A tyrosine, set in a helix beside an isoleucine and flanked by polar and acidic residues, was the most distinctive feature of the site addressed here. The target was the high mobility group protein dsp1 from Anaeramoeba ignava, possibly a single domain of it, and the binder was an antibody Fv. All structures and effects on binding were computational judgments drawn from predicted interfaces, and none was measured.

Target sequence: MSSSSNQKNLQKPKRPLSAFLIFCRENRETIKQQNPNMKMSELTKQLAEIWKSLTDEEKQIYQDQAQQLKNEYEIALRDYENQNN

Starting antibody: VH: DVQLQESGPSLVKPSQTLSLTCSVTGDSVSNGRWSWIRKFPGNRLEYMGYVVSSDITIYNPSLKSRISITRDTSKNQYYLDLNSVTTEDTATYYCANSGGEYWGQGTLVTVSA VL: DIVLTQSPATLSVTPGNSVSLSCRASQSVSKGLHWYQQKSHESPRLLIKYASKRVSGIPSRFRGRGRGTRFRLSINSVETEDFGMYFCQQSKRLPFTFGGGTKLEIK

Co-folded model of the target and the binder:
Amino acid sequence: MSSSSNQKNLQKPKRPLSAFLIFCRENRETIKQQNPNMKMSELTKQLAEIWKSLTDEEKQIYQDQAQQLKNEYEIALRDYENQNN
Amino acid sequence: DVQLQESGPSLVKPSQTLSLTCSVTGDSVSNGRWSWIRKFPGNRLEYMGYVVSSDITIYNPSLKSRISITRDTSKNQYYLDLNSVTTEDTATYYCANSGGEYWGQGTLVTVSA
Amino acid sequence: DIVLTQSPATLSVTPGNSVSLSCRASQSVSKGLHWYQQKSHESPRLLIKYASKRVSGIPSRFRGRGRGTRFRLSINSVETEDFGMYFCQQSKRLPFTFGGGTKLEIK
Repeated sequence: MSSSSNQKNLQKPKRPLSAFLIFCRENRETIKQQNPNMKMSELTKQLAEIWKSLTDEEKQIYQDQAQQLKNEYEIALRDYENQNN
Repeated sequence: DVQLQESGPSLVKPSQTLSLTCSVTGDSVSNGRWSWIRKFPGNRLEYMGYVVSSDITIYNPSLKSRISITRDTSKNQYYLDLNSVTTEDTATYYCANSGGEYWGQGTLVTVSA
Repeated sequence: DIVLTQSPATLSVTPGNSVSLSCRASQSVSKGLHWYQQKSHESPRLLIKYASKRVSGIPSRFRGRGRGTRFRLSINSVETEDFGMYFCQQSKRLPFTFGGGTKLEIK
């Protein structure tokens, strides 16, 4: 006889980081070190300009990571939703 | 076909500024990213930094405020300035495109009194 | 900084034999790892980009593999023109860094 009394509550998964946000997370400290007193808004602008300068091939390693996170998110979201049925 | 060529002095005295030029043909320095790399005696390579089309520069923190990379799009050239050199800056200096498929031939710079 | 450790430092081989060169990263670089060859009195030559993508014009005896922190460059049937230095380089996190190199020399 199957038992379904296990009542672990899954939390709703958080949305995955985009390729650009993964790039920012990985490189923010190096850019900040060039001007430690830089405002956060200027730091974000510089990261965006560097990202814009990347070729499609250079962006691909971040896009692959973002796709992996998205795949994991979709599995976790489906599991979360299934527990609520 | 893209070609890069370094030029500048081969001997620099300590405390002076090392200044090099990279001349580019077959591509425009107004686009993309353009890099300086150096190879020390003993085969250690160091990525010094690069400049992008918006004139944002990225420098290796090991060089702190000593390094400046600039470009002149009218001459299709970009430049390395390294301030306050010591004998430890003796190296072969290369310019290269960001993908690393095209390099200059390299120029040996000796820092000696 | 991401440290890239190459081994062995020197690899002696008779032409015709195959070799494998190792590059280990101090933290994951995903597939952002590239291989260069540098012969005496020449500039570095890009062989493999993004762990496994052979650059146009590079002989098929050169093959790269790996991801994350462990990477290898294989050379099947080493030829006399293959002797020289081999460097790995990562482009995942600034500042970009190089490994210390492996010297491939004739046995």

Heavy-chain residues carry the prefix H:, light-chain residues L:, and target residues none. Numbering runs sequentially along each chain and follows no antibody scheme.

In the starting model, CDR-H2 laid H:Ile56 and H:Ile58 against a patch around Ile50, while the backbone of H:Thr57 and H:Tyr59 hydrogen-bonded to Gln34. CDR-L3 stretched from Tyr62 to Glu26, Asn27 and Thr30, and L:Tyr50 rested against Ile61. Salt bridges joined H:Arg33 to Glu58, L:Lys49 and L:Lys53 to Glu57, and L:Lys92 and L:Arg93 to Glu26.

The first mutant carried L:Pro95Ser in CDR-L3 and was predicted to bind better than the starting design. Both proline and serine only grazed Thr30, so the difference appeared to lie elsewhere. The neighboring L:Leu94 gained contact with Phe23 and Ile50, while H:Arg33 and H:Val52 drew back from Ser53 and H:Ile58 from Ile31. Removing the proline ring frees the backbone, which may have let the leucine settle against these hydrophobic residues. This mutant became the running best.

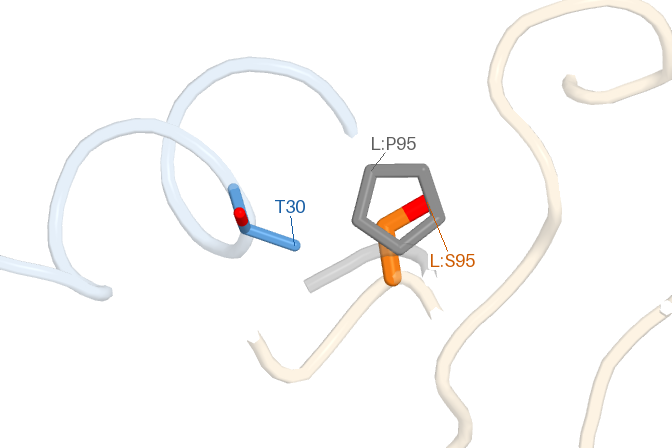
L:Pro95Ser beside Thr30, with the old side chain in gray, the new one in orange and target residues in blue. The close-ups each come from a single predicted structure, whose polar contacts are dashed; the discussion ignores those that don't recur across predictions.

The next mutant combined L:Arg93Asp and L:Leu94Glu in CDR-L3, and here predicted binding fell sharply. The aspartate still touched Glu26 but lost the arginine's hydrogen bond to its backbone. The glutamate kept Phe23 and Asn27 but lost Ile50, and L:Lys92 gave up its packing against Ile61 and Tyr62 and its hydrogen bond to Gln65. One new carboxylate thus faced an acidic residue and the other a partly hydrophobic surface. Either could have been costly, and the pair was discarded.

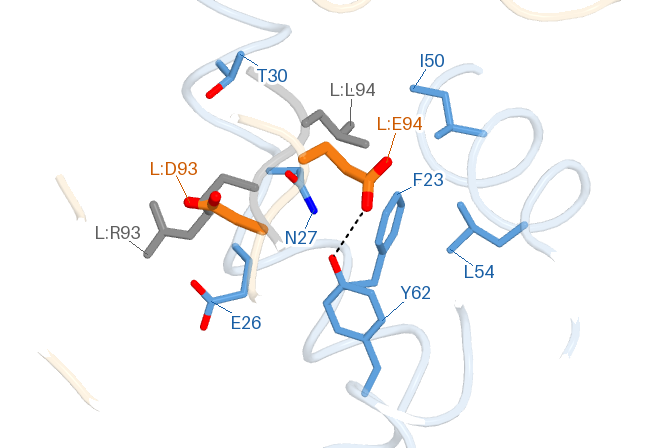
L:Arg93Asp and L:Leu94Glu, with target residues including Phe23, Glu26, Asn27 and Ile50.

Set against the running best, the mutant with H:Arg33Asn in CDR-H1 and H:Ile58Leu in CDR-H2 was predicted to bind more weakly. Asparagine traded the salt bridge with Glu58 for a hydrogen bond to Ser53. Leucine sat more firmly against Ile31 and Ile50 than isoleucine had, but L:Leu94 lost Phe23 and Ile50. The missing charge pair was a plausible cause, although the two substitutions could not be separated. Neither was kept.

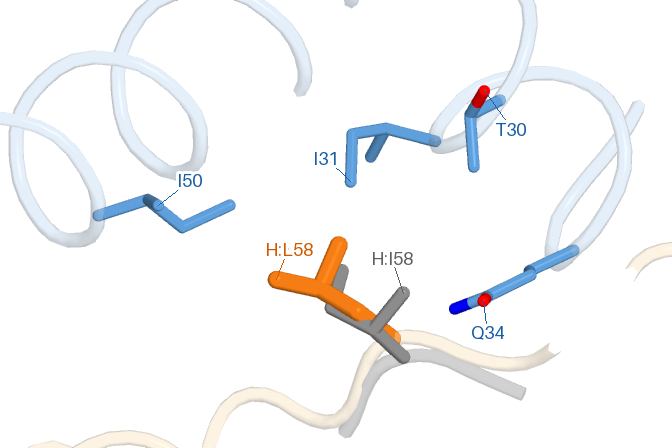
H:Ile58Leu among Thr30, Ile31, Gln34 and Ile50.

L:Arg93Ser, in CDR-L3, was classed as about neutral for predicted affinity. Arginine had lain along Glu26 and hydrogen-bonded to its backbone, whereas the short serine merely brushed Asn27 and Thr30. Elsewhere, H:Thr57 lost its bond to Gln34, H:Arg33 gained one to the backbone of Ser53, and L:Leu94 reached Ile31. The arginine therefore seemed dispensable, though it stayed in the running best.

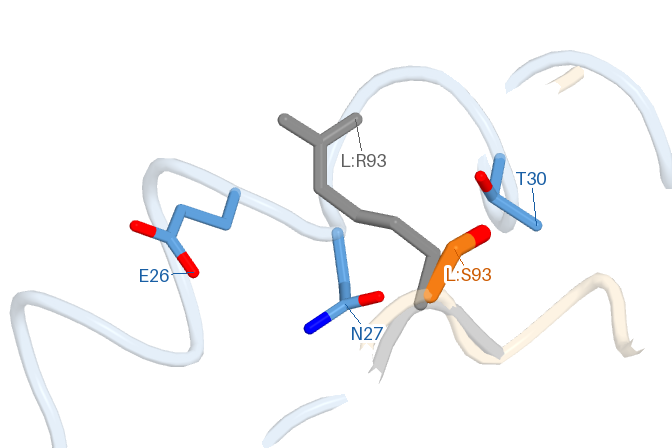
L:Arg93Ser near Glu26, Asn27 and Thr30.

H:Ile56Leu, in CDR-H2, was expected to leave the antibody about as able to bind as before. Isoleucine had touched Gln46, Glu49 and Ile50, and leucine retained Gln46 and Glu49. The two side chains have the same size and differ in branching, and the lost contact with Ile50 apparently mattered little. The running best was unchanged.

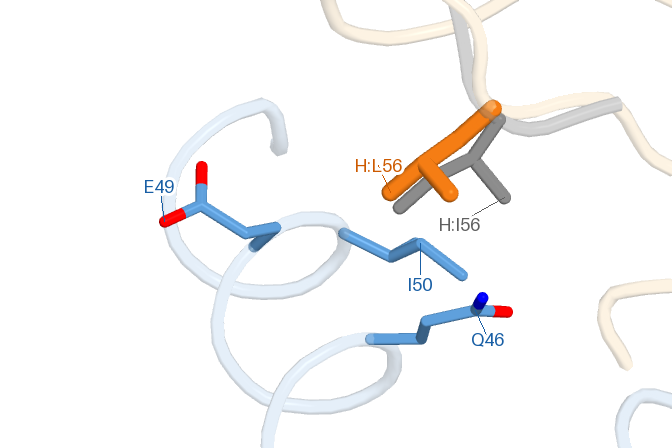
H:Ile56Leu against Gln46, Glu49 and Ile50.

L:Leu94Gln, in CDR-L3, was expected to lower affinity for the target. Glutamine preserved the contact and backbone hydrogen bond with Asn27 but lost Phe23 and Ile50. Closer packing by H:Val52 and H:Ile58 did not make up the difference. This single substitution suggested that position 94 needed a nonpolar side chain, since an amide gives up water reluctantly beside hydrophobic residues. It also pointed to the glutamate as at least part of the earlier acidic pair's predicted loss. Leucine was retained.

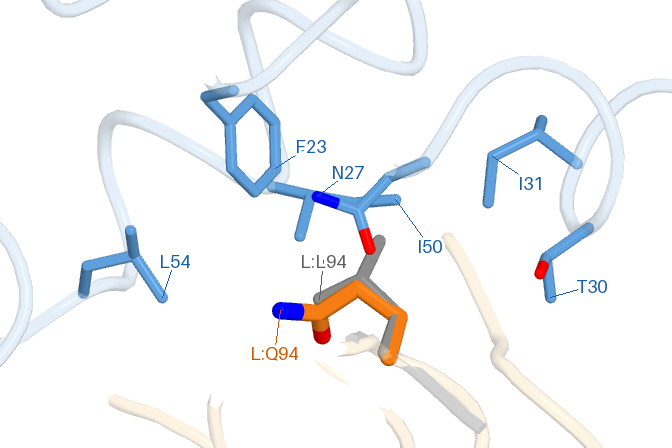
L:Leu94Gln, with target residues including Phe23, Asn27, Ile31 and Ile50.

Compared with the running best, the mutant carrying H:Arg33Lys and L:Leu94Met was predicted to bind about equally well. Lysine maintained the salt bridge with Glu58 and added a hydrogen bond to the backbone of Ser53. Methionine reproduced the leucine's contacts with Phe23, Asn27 and Ile50. Each substitution conserved the chemistry of its position, positive in one case and hydrophobic in the other, which probably explained the tolerance. Neither was carried forward.

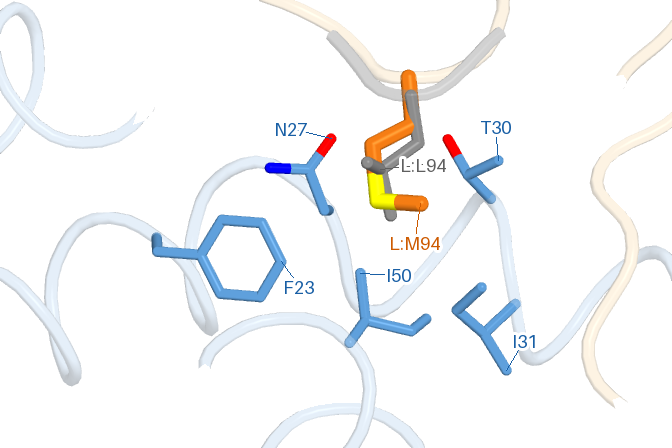
L:Leu94Met, with target residues including Phe23, Asn27 and Ile50.

H:Ser54Asp in CDR-H2 was then paired with the reversion L:Ser95Pro, and predicted binding held steady. H:Ser54 had only skimmed Glu49, and the aspartate made no lasting contact. Proline, like serine, stayed at the edge of Thr30. With its return, L:Leu94 lost Phe23 and Ile50, while H:Arg33 regained Ser53 and H:Ile58 regained Ile31. This largely undid the first mutant's rearrangement without an evident penalty, which the contacts did not explain. The running best kept both serines.

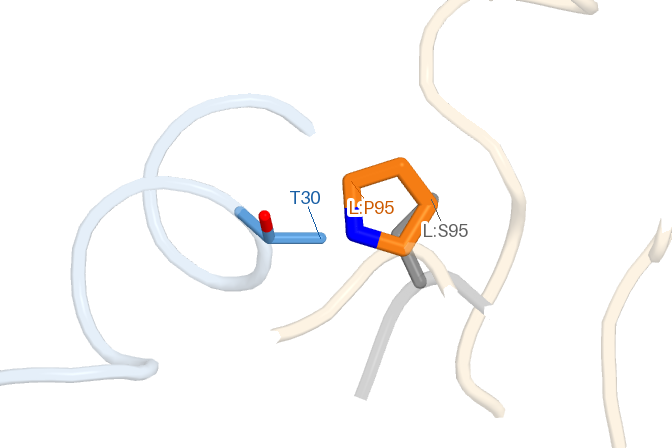
L:Ser95Pro beside Thr30.

The mutant with H:Ser54Gly and H:Ile58Arg, both in CDR-H2, was modelled as a weaker binder than the running best. Glycine made no stable contact. Arginine spread across Thr30, Ile31, Gln34 and Ile50, which isoleucine had touched only lightly, and hydrogen-bonded to Gln34. In the light chain, L:Lys92 lost its bond to Gln65 and L:Arg93 its packing against Glu26. A large charged group may have fitted poorly beside the target's isoleucines, or glycine may have loosened the loop. Both were dropped.

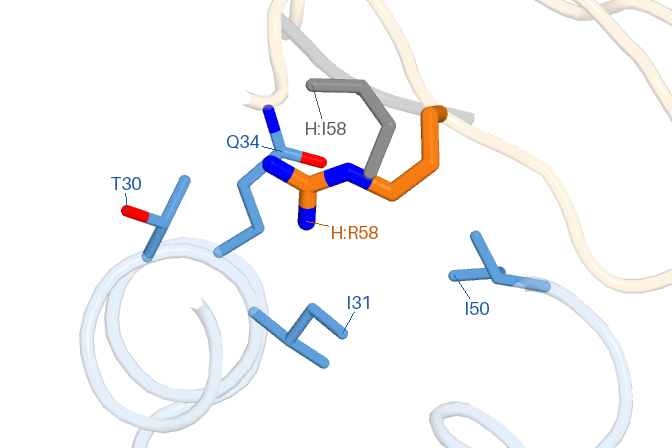
H:Ile58Arg among Thr30, Ile31, Gln34 and Ile50.

H:Tyr59Thr in CDR-H2 and L:Tyr50Leu in CDR-L2 were together judged roughly neutral for predicted affinity. Threonine kept the hydrogen bond to Gln34, which came from the backbone and needed no particular side chain. Leucine covered Glu57 and Ile61 as tyrosine had. The heavy chain gained some contact nearby, and L:Lys92 lost its bond to Gln65. Neither aromatic ring seemed essential, but with no gain the running best stood.

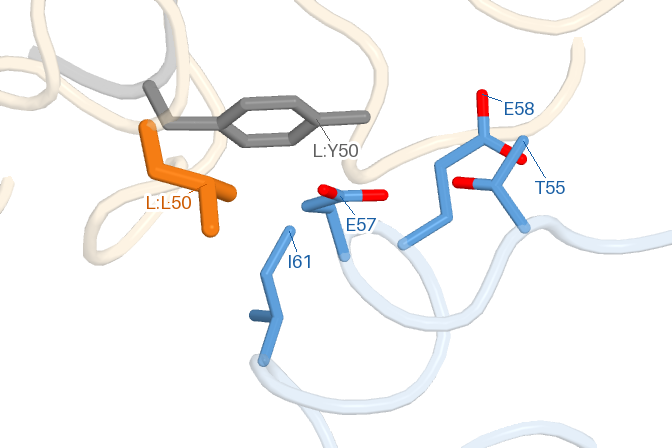
L:Tyr50Leu with Thr55, Glu57, Glu58 and Ile61.

L:Arg93Phe, in CDR-L3, was thought to leave the antibody just about as capable of binding. Phenylalanine lay against Glu26 but could not make the arginine's hydrogen bond to its backbone. With a small polar residue and a large aromatic one both tolerated, position 93 appeared to require neither positive charge nor a specific shape. Arginine remained in place.

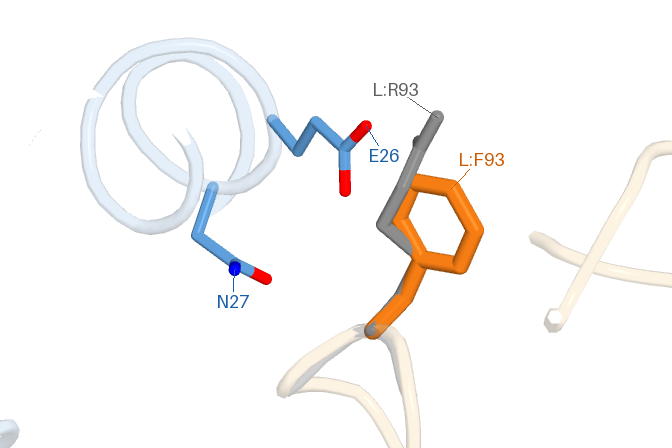
L:Arg93Phe near Glu26 and Asn27.

H:Val52Leu in CDR-H2, combined with L:Lys92Phe in CDR-L3, was expected to raise affinity. Valine had made only glancing contact with Ser53, whereas the longer leucine reached Ile50. Phenylalanine gave up the lysine's salt bridge with Glu26 and hydrogen bond to Gln65. It kept the backbone bond to Tyr62 and lay against Glu26, Ile61 and Tyr62. Exposed polar interactions often yield little because water competes for them, so covering nonpolar surface may have been the better bargain. The credit could not be divided, and both substitutions entered the running best.

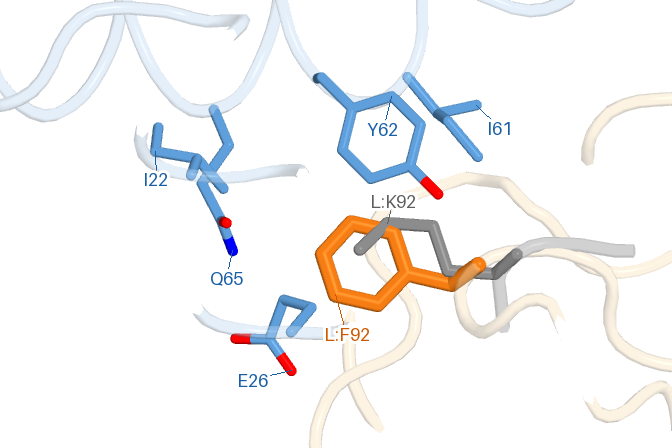
L:Lys92Phe among Ile22, Glu26, Ile61, Tyr62 and Gln65.

Relative to this new running best, the mutant with H:Ile58Phe in CDR-H2 and L:Ser91Asn in CDR-L3 was predicted to bind worse. Phenylalanine pressed against Thr30, Ile31, Gln34 and Ile50, where isoleucine had fitted loosely, and the adjacent H:Thr57 lost its backbone bond to Gln34. Asparagine lost the serine's faint contact with Ile61 and Tyr62. As with leucine and arginine at position 58, fuller contact accompanied a poorer prediction, perhaps because isoleucine's shape better suited the surrounding loops. A second substitution was present in each case, so this remained tentative. The pair was set aside.

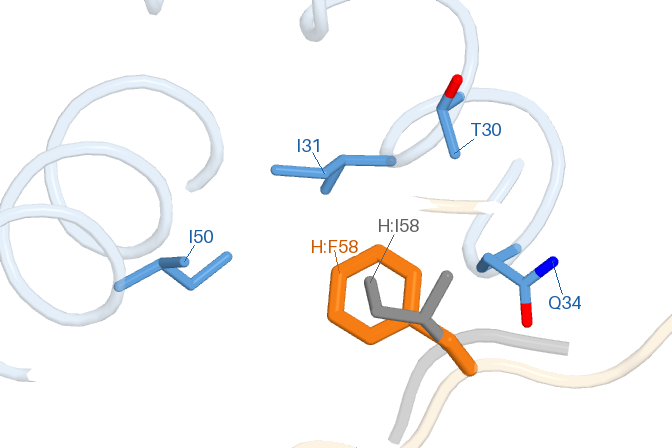
H:Ile58Phe among Thr30, Ile31, Gln34 and Ile50.

With L:Gly32Ala in CDR-L1 and L:Leu94Ile in CDR-L3, predicted binding stayed about level. The alanine methyl group met Ile61, which glycine had scarcely reached. Isoleucine kept all the leucine's partners and added Thr30 and Ile31. The result agreed with a preference for nonpolar residues at position 94, but the extra contacts brought no evident benefit, and neither substitution was adopted.

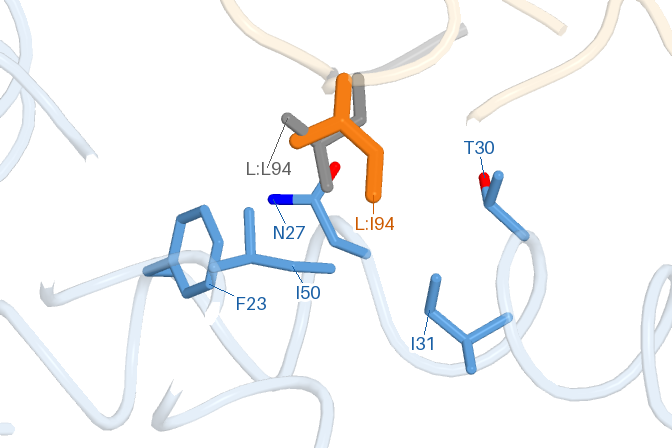
L:Leu94Ile among Phe23, Asn27, Thr30, Ile31 and Ile50.

The mutant pairing H:Thr57Lys in CDR-H2 with L:Ser95Pro was predicted to bind more tightly than the running best. Lysine made the same backbone bond to Gln34 as threonine, and proline again only grazed Thr30. H:Ile58 closed against Ile31 and Ile50, and the framework residue H:Pro61 reached Thr30. Meanwhile, L:Leu94 lost Phe23 and Ile50, and L:Arg93 lost its bond to the Glu26 backbone. The gain may have come from a better seating of the heavy chain, but neither substitution could be credited alone. Serine's earlier advantage at position 95 apparently depended on its context. Both substitutions were kept.

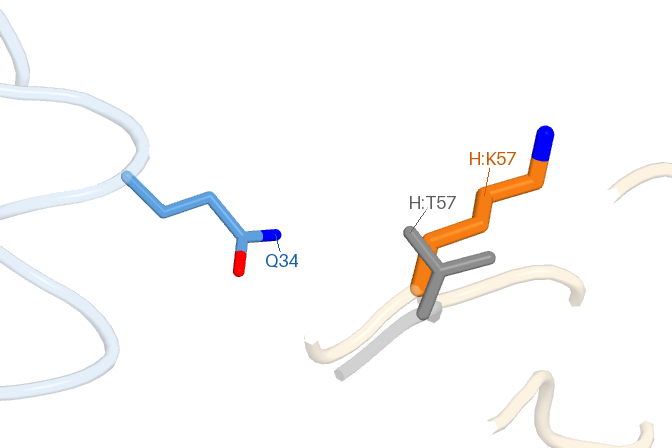
H:Thr57Lys beside Gln34.

This last mutant was the best overall, with a confidently modelled interface and predicted binding far better than at the start. Because L:Pro95 had been restored, it differed from the starting antibody only by H:Val52Leu, H:Thr57Lys and L:Lys92Phe.

Final antibody: VH: DVQLQESGPSLVKPSQTLSLTCSVTGDSVSNGRWSWIRKFPGNRLEYMGYVLSSDIKIYNPSLKSRISITRDTSKNQYYLDLNSVTTEDTATYYCANSGGEYWGQGTLVTVSA VL: DIVLTQSPATLSVTPGNSVSLSCRASQSVSKGLHWYQQKSHESPRLLIKYASKRVSGIPSRFRGRGRGTRFRLSINSVETEDFGMYFCQQSFRLPFTFGGGTKLEIK

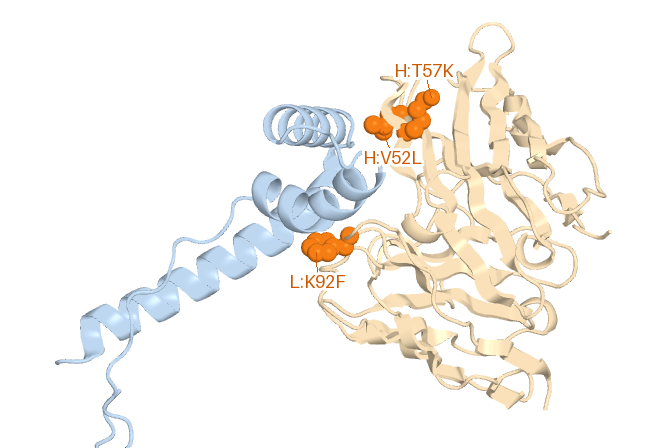
The whole final complex, with the target in pale blue, the antibody in pale orange and side chains that differ from the start as orange spheres.

Taken together, the predictions favored nonpolar side chains over the target's hydrophobic patches, with positive charges facing nearby glutamates. Around Ile31 and Ile50, the preferred arrangement was H:Leu52 and H:Ile58, with isoleucine or leucine at H:56. Over Ile22, Ile61 and Tyr62 it was L:Phe92, whose benefit was seen only together with H:Leu52. Position L:94 suited leucine, methionine or isoleucine, with its backbone bonded to Asn27. Arginine or lysine at H:33 paired with Glu58, and L:Lys49 and L:Lys53, which were never varied, paired with Glu57. Gln34 was held by the backbone at H:57, where the best design had lysine, and at H:59, while L:93 accepted quite different side chains.

The predictions argued most directly against a polar residue at L:94, and most strongly against acidic residues at L:93 and L:94 together. With less certainty, they disfavored removing the charge at H:33 or replacing H:Ile58, even with a residue that touched more of the target.